Q: How does a binder grip a site made mostly of loops, where acidic side chains lie beside prolines and aromatic rings? The target is a secreted protein from Actinomycetes, possibly just one domain of it, and the binder is a 90-residue helical miniprotein.

Target: MSRPLLLLDVDGVLNPHGTTQPPVGYTEHHLFPEDEEPVRINPTHGAWITEASTVLDIAWATSWNDEANQLLAPLLHITPLPVITMPAPPFDPSDKIPLIAAYAQQRPAAWIDDLHTPEARSWAATRTNPTLLITADPTIGLTRDAIDHVIAWAKALDTPLTNP

Starting binder: SLAAAGNPATQRRNLAEMRAFLESLRRSPFNPDTFLDLLARHRELEAVYDEIKAAPGTPETEGLRTDVKDVMRVIARKLQKRMKAYHRSQ

Modelled complex:
């Protein structure tokens, strides 16, 4: 069995928004010169992603597509990650599901996003393989607790099954 | 209005008119407060982009196509971030 997957969103997760000031630990970057809205980046997320990569295979599941590697990965000090290609924005949040499902196949998968629709929850609940949904608060972003949860979940998958 | 999505006025704009329209959008105090306002503007630009895409490739049409696509991308990013908040409010 392949290693479990971590499917990682950007906006609302690595890039919190909806507040006047960035959260503690974030700096603001104008990565899209034509867009006045800055991207909020915390380099500590890079260390967390690297730590998670010791037990999970990580892929971008984000509307940023290749720009996650071109623009964000260098600022997080991580090497490029595989990209699950999403439709051109704008798209409905549920449109990620068939693309994530096609990528994940039969692998255990954790998915961090700031919104999981009822369709996403139904998809996760009906999978035959372990599936973990972590819903971030888009004003706070990814927390240490969330990344610890995913790592512990992945490690628990190696626990031998006890036959009753 | 003349810019309503898919109407004949949008489809008949010549290149000079399309460029003036794009420049007016860029210069507007762009302060979309709601998801629906961003969506309406994105639909207007889609109609303009489709019209330019059908035009013969010249330096003017290539330049205008690029400029429209850049503005559409900005609005699309703003829509994508706000889509989840809109979805939660329903």
């Amino acid at each position: 069995m392949s290693r479990p997957l971590l499917l990682l969103d950007v906006d609302g997760v690595l890039n919190p928004h909806g507040t006047t000031q960035p959260p503690v630990g974030y700096t603001e970057h104008h990565l899209f010169p034509e867009d006045e809205e800055p991207v909020r980046i915390n380099p500590t997320h890079g260390a967390w992603i690297t730590e998670a990569s010791t037990v999970l295979d990580i892929a971008w599941a984000t509307s940023w597509n290749d720009e996650a590697n071109q623009l964000l990965a260098p600022l997080l000090h991580i090497t490029p990650l595989p990209v699950i290609t999403m439709p051109a924005p704008p798209f409905d949040p549920s449109d990620k599901i068939p693309l994530i499902a096609a990528y994940a196949q039969q692998r255990p998968a954790a998915w961090i996003d700031d919104l999981h629709t009822p369709e996403a929850r139904s998809w996760a609940a009906t999978r035959t393989n372990p599936t973990l949904l972590i819903t971030a608060d888009p004003t706070i972003g990814l927390t240490r607790d969330a990344i610890d949860h995913v790592i512990a979940w992945a490690k628990a998958l190696d626990t031998p099954l006890t036959n009753p | 209005s003349l810019a309503a999505a898919g109407n004949p006025a949008t489809q008949r704009r010549n290149l000079a008119e399309m460029r003036a329209f794009l420049e007016s959008l860029r210069r507007s105090p762009f302060n979309p407060d709601t998801f629906l306002d961003l969506l309406a503007r994105h639909r207007e630009l889609e109609a303009v982009y489709d019209e330019i895409k059908a035009a013969p490739g010249t330096p003017e049409t290539e330049g205008l196509r690029t400029d429209v696509k850049d503005v559409m991308r900005v609005i699309a990013r703003k829509l994508q971030k706000r889509m989840k908040a809109y979805h939660r409010s329903q």

A: Carboxylates need water or polar partners, while rings suit nonpolar contact, so the binder has to accommodate both. It starts mainly with helix 4 against the site. All structures and binding effects here are computed, not measured.

Q: Quick check on the binder's R26Q: predicted gain, loss, or wash?

A: Gain. Arg26, in helix 2, has no stable contact with the target, whereas Gln26 rests against target Glu37. Binder Arg27 also picks up a hydrogen bond to the backbone of target Thr20 and a salt bridge to Glu28, though it nears the like-charged Arg40. The shorter, neutral side chain may let helix 2 settle closer. This becomes the running best.

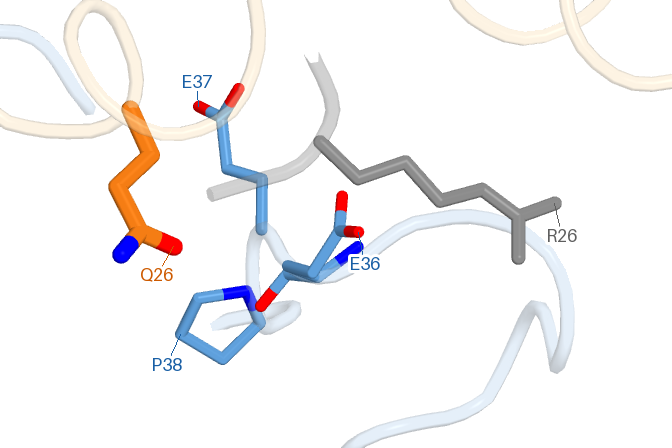
R26Q near target Glu36, Glu37 and Pro38, with the old binder laid onto the new pose; old side chains are gray, new ones orange and target residues blue. The close-ups each come from a single predicted structure, whose polar contacts are dashed; the text goes by what most predictions agree on, which may be fewer bonds.

Q: Is R73Q with K84F expected to increase affinity?

A: No, little change is expected, and the running best stays. Both sit in helix 4. Gln73 gives up Arg73's salt bridges to target Glu34 and Glu67. Phe84 trades Lys84's bridges to target Asp9, Asp113 and Asp114 for contact with Pro138. Exposed salt bridges often yield little once the cost of shedding water is paid, which may explain the tolerance.

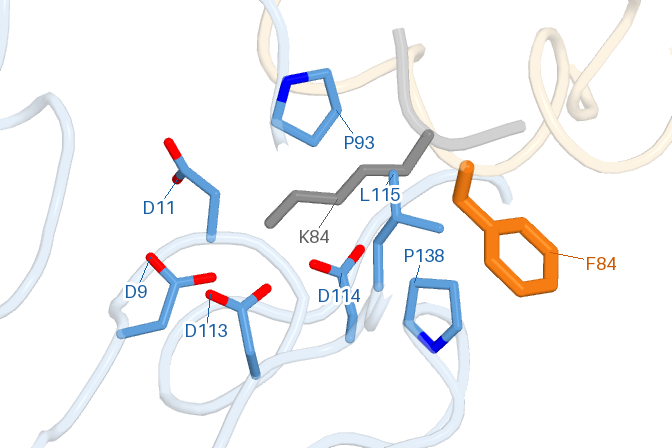
K84F among target Asp9, Asp113, Asp114 and Pro138.

Q: Should Q26R with R73M be avoided?

A: Yes, predicted binding drops, so neither is kept. The restored Arg26 forms a salt bridge with target Glu36, but Arg27 loses its links to target Thr20 and Glu28, and Met73 finds no lasting partner. Since the previous variant tolerates losing Arg73, the reversal at 26 is the likelier cause, though this pair does not isolate it.

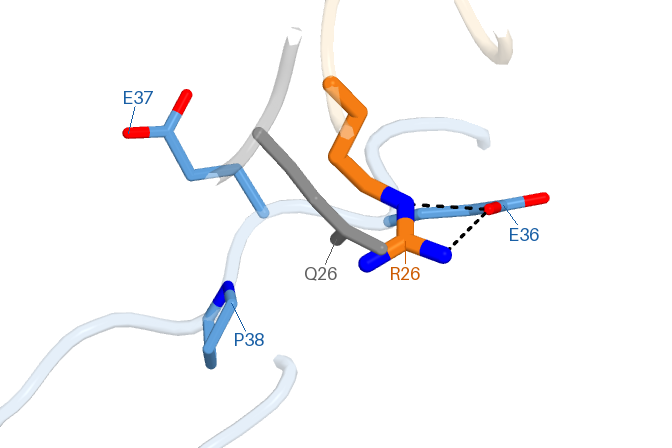
Q26R beside target Glu36, Glu37 and Pro38.

Q: Suppose someone swaps in V74Y and K78Y. Is that a predicted upgrade?

A: No, more of a wash, and the running best stands. In helix 4, Val74 lies against target Glu34 and Asp35, while Tyr74 keeps only Glu34. Tyr78 loses Lys78's salt bridges to target Asp35 and Glu37. Binder Lys81 now pairs with Asp35 and Arg27 with target Glu36, so other positive charges may be compensating along this acidic loop.

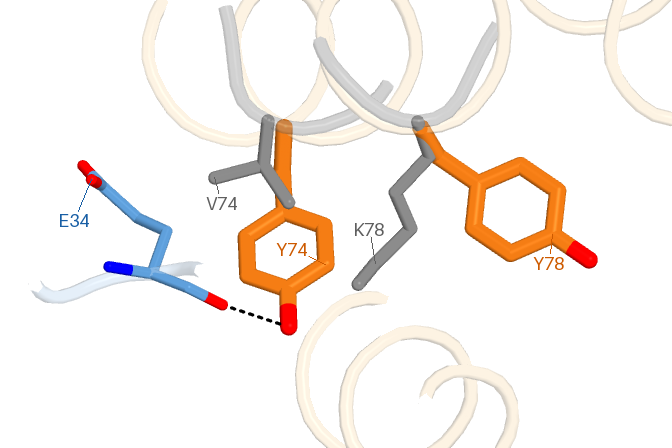
V74Y and K78Y near target Glu34, with the old binder laid onto the new pose.

Q: Will R27V with A76V let the binder engage more strongly?

A: No, about as strongly in the prediction, so neither carries forward. Val27 in helix 2 loses arginine's links to target Thr20 and Glu28, escapes the like-charged Arg40, and only grazes Gly18, Thr19 and Glu37. Val76 in helix 4 extends alanine's contact with target Pro89 to Pro90. The effects may offset, or both may be small.

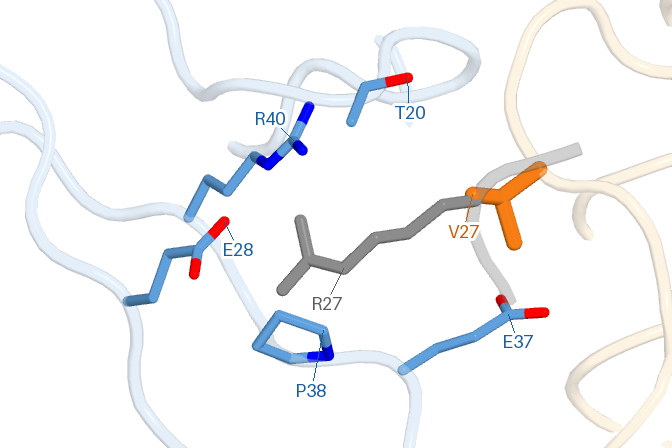
R27V near target Thr20, Glu28, Glu37 and Arg40.

Q: Up, down, or flat: predicted binding after D70N and K84E?

A: Down sharply, and the variant is dropped. Asn70 in helix 4 touches target Glu34 just as Asp70 does. Glu84, however, loses lysine's salt bridges and puts a negative charge beside target Asp114. Repulsion in this aspartate cluster is the likely explanation, though both mutations arrive together.

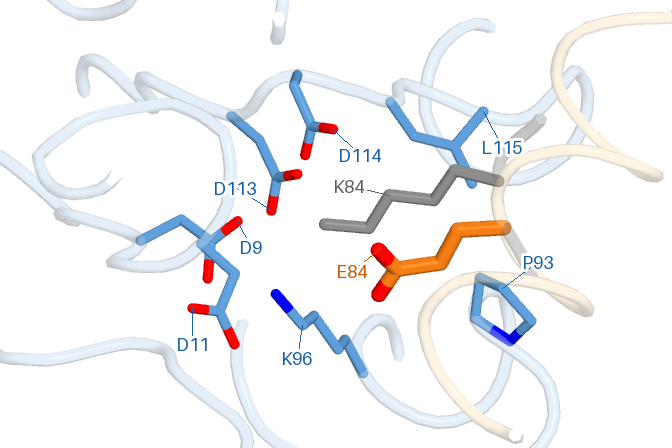
K84E facing target Asp9, Asp113, Asp114 and Leu115.

Q: K81R with R88K: gain, loss, or wash in the model?

A: Wash, leaving the running best unchanged. Both lie late in helix 4. Arg81 keeps lysine's salt bridge to target Glu37, adds one to Asp11 and hydrogen-bonds to His17. Lys88 loses arginine's hold on the target's Asp114 backbone and Leu115. Charge is conserved, and the gain at one position may cancel the loss at the other.

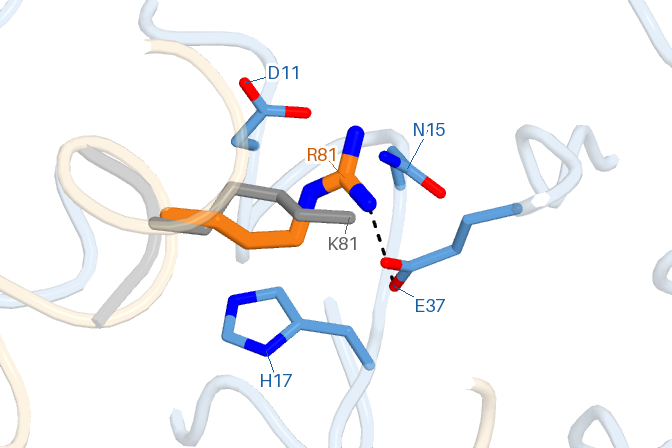
K81R among target Asp11, His17 and Glu37.

Q: Is E23R with K81L expected to raise affinity?

A: Yes, an increase is expected, making this the running best. In helix 2, Glu23 sits near the like-charged target Glu36, and Arg23 lies against that residue without the repulsion. Leu81 gives up the salt bridge to target Glu37 but touches it, Asp11 and His17. Binder Arg88 also gains a bridge to target Asp114. Charge relief and leucine's fit are both plausible contributors.

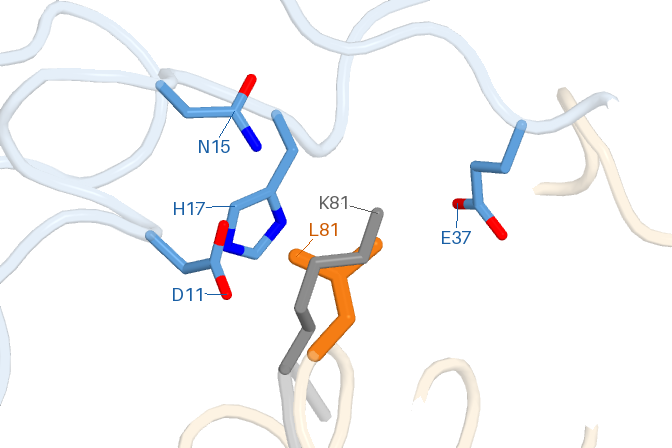
K81L among target Asp11, His17 and Glu37.

Q: Should H42F with A76E be avoided?

A: No, the pair boosts predicted binding and becomes the running best. Phe42 in helix 3 meets target Pro90, as histidine does, and Glu76 keeps alanine's contact with Pro89. Binder Leu39 now joins in against Pro90, and Arg43 hydrogen-bonds to its backbone, while Arg23 and Arg27 lose contacts. A nonpolar aromatic face suits a proline ring and may draw helix 3 in, but the credit belongs to the pair.

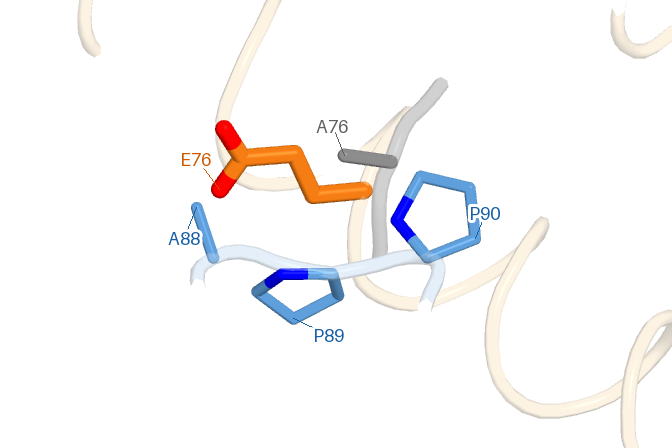
A76E beside target Ala88, Pro89 and Pro90.

Q: Suppose Q26Y goes in. Does the model call that an upgrade?

A: No, it comes out about even, and Gln26 stays. Glutamine by now rests on target Glu36. Tyrosine touches Glu36 and Glu37 and hydrogen-bonds to Asp35 and the Glu36 backbone, while binder Leu22 loses target Glu34. The added bonds may merely replace bonds to water.

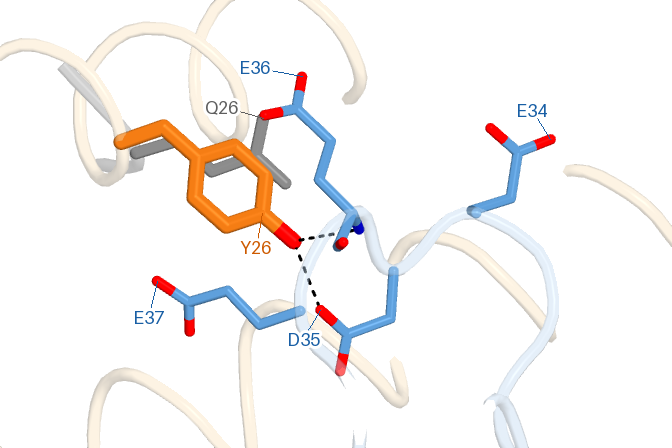
Q26Y along target Glu34, Asp35, Glu36 and Glu37.

Q: Will D70N alone make the binder engage more strongly?

A: No, the predicted strength is about the same, and Asp70 stays. Either side chain touches target Pro33, so the charge seems unimportant here. This points to K84E as the cause of the earlier steep drop, although the surrounding design has since changed.

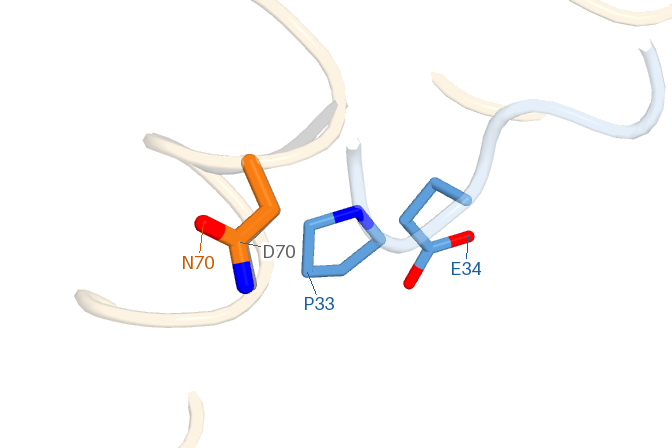
D70N beside target Pro33 and Glu34.

Q: Up, down, or flat: computed binding after F42K?

A: Down, so Phe42 is retained. Lys42 hydrogen-bonds to the backbone of target Pro89 but no longer covers Pro90. Binder Arg43 loses its bond to that proline's backbone, and Leu22 and Gln26 lose their contacts too, although Phe35 reaches Pro90. A flexible, charged chain appears to be a poor substitute for a ring here, even on an acidic target.

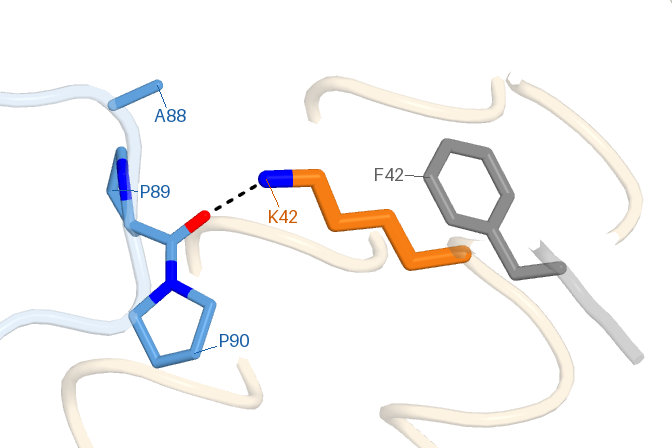
F42K near target Ala88, Pro89 and Pro90, with the old binder laid onto the new pose.

Q: Quick check on V71T with R77I: predicted gain, loss, or wash?

A: Wash, and the running best holds. In helix 4, Thr71 only brushes target Glu34, which Val71 sits against. Ile77 keeps arginine's contact with target Phe32 but loses Trp64 and the salt bridge to Asp11. The nonpolar contact with Phe32 may be enough.

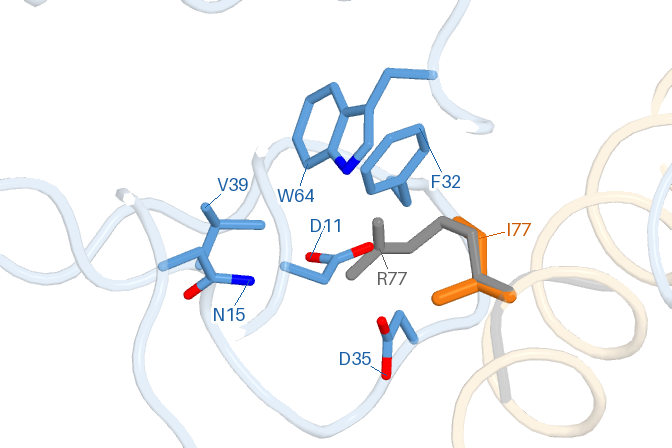
R77I near target Asp11, Phe32 and Trp64.

Q: Is R77K with K84F expected to increase affinity?

A: No, no real change is expected, and neither is adopted. Lys77 also keeps target Phe32 while losing Asp11 and Trp64. Phe84 gives up lysine's bridges to target Asp9 and Asp114 and its bond to the Asp11 backbone, but lies against Pro93, Asp114 and Leu115. Packing may be making up for the lost charge pairing.

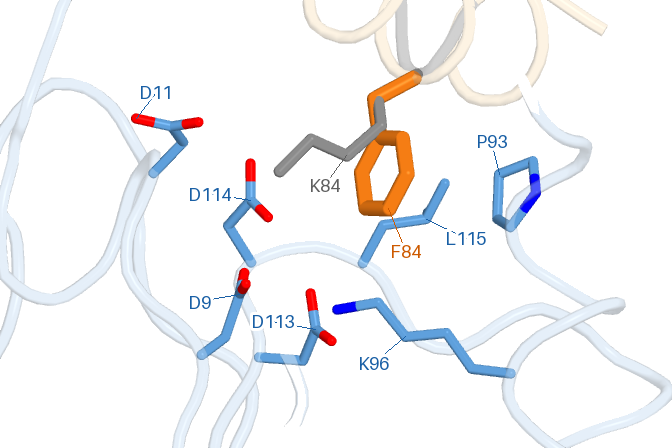
K84F among target Asp9, Pro93, Asp114 and Leu115.

Q: Should R77P be avoided?

A: Yes, predicted binding falls steeply, and Arg77 stays. Pro77 holds none of arginine's contacts with target Asp11, Phe32 or Trp64, and binder Gln26 and Asp70 lose theirs as well. Variants with isoleucine or lysine here manage without the salt bridge, so the likelier causes are losing Phe32 and distorting helix 4, since proline lacks the backbone NH that a helix needs.

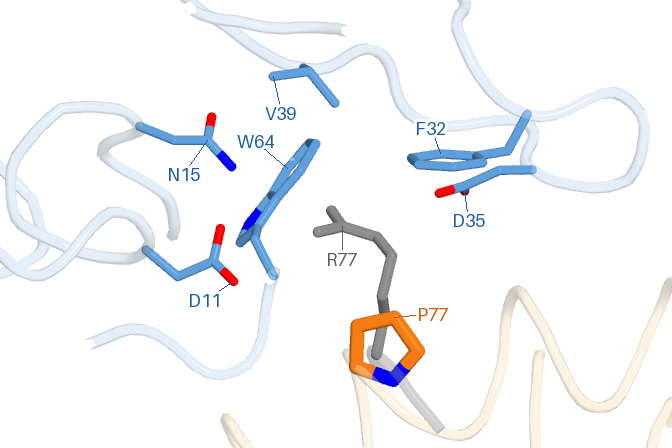
R77P near target Asp11, Phe32 and Trp64.

Q: Which design comes out best overall?

A: The one carrying E23R, R26Q, H42F, A76E and K81L. It is predicted to bind far better than the start, with a confidently modelled interface.

Final binder: SLAAAGNPATQRRNLAEMRAFLRSLQRSPFNPDTFLDLLARFRELEAVYDEIKAAPGTPETEGLRTDVKDVMRVIERKLQLRMKAYHRSQ

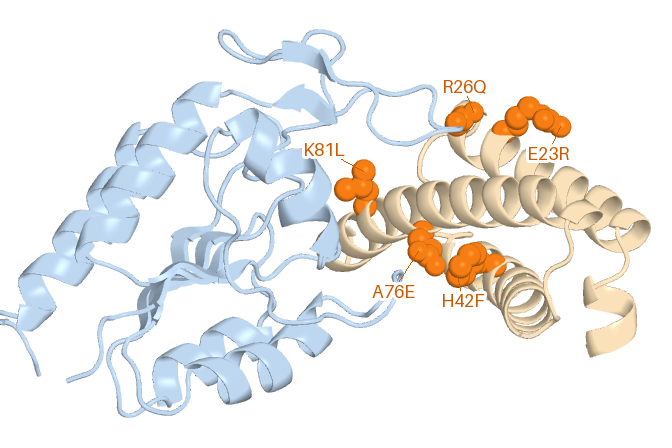
The whole final complex, with the target pale blue, the binder pale orange and side chains that differ from the start as orange spheres.

Q: What does this target want from a binder?

A: The predictions favor an unbroken helix 4 across the site, with nonpolar cover for the target's proline loop. Binder Phe42, Leu39, Leu79 and Met83 gather around target Pro90, while Gln80 hydrogen-bonds to the Phe91 backbone. Position 42 does better with an aromatic ring than with lysine. Position 77 seems to need a side chain that reaches target Phe32, and leucine serves at 81, against target Asp11 and His17.

Toward the acidic patches, the predictions favor positive or neutral residues. Binder Lys78 pairs with target Asp35 and Glu37, and Lys84 and Arg88 with Asp114, though variants lacking each hold level. Position 26 prefers uncharged glutamine or tyrosine to arginine. Extra salt bridges and hydrogen bonds do not reliably pay. The things to avoid are proline at 77, lysine at 42, and negative charge facing the target's carboxylates, most likely at 84 and possibly at 23.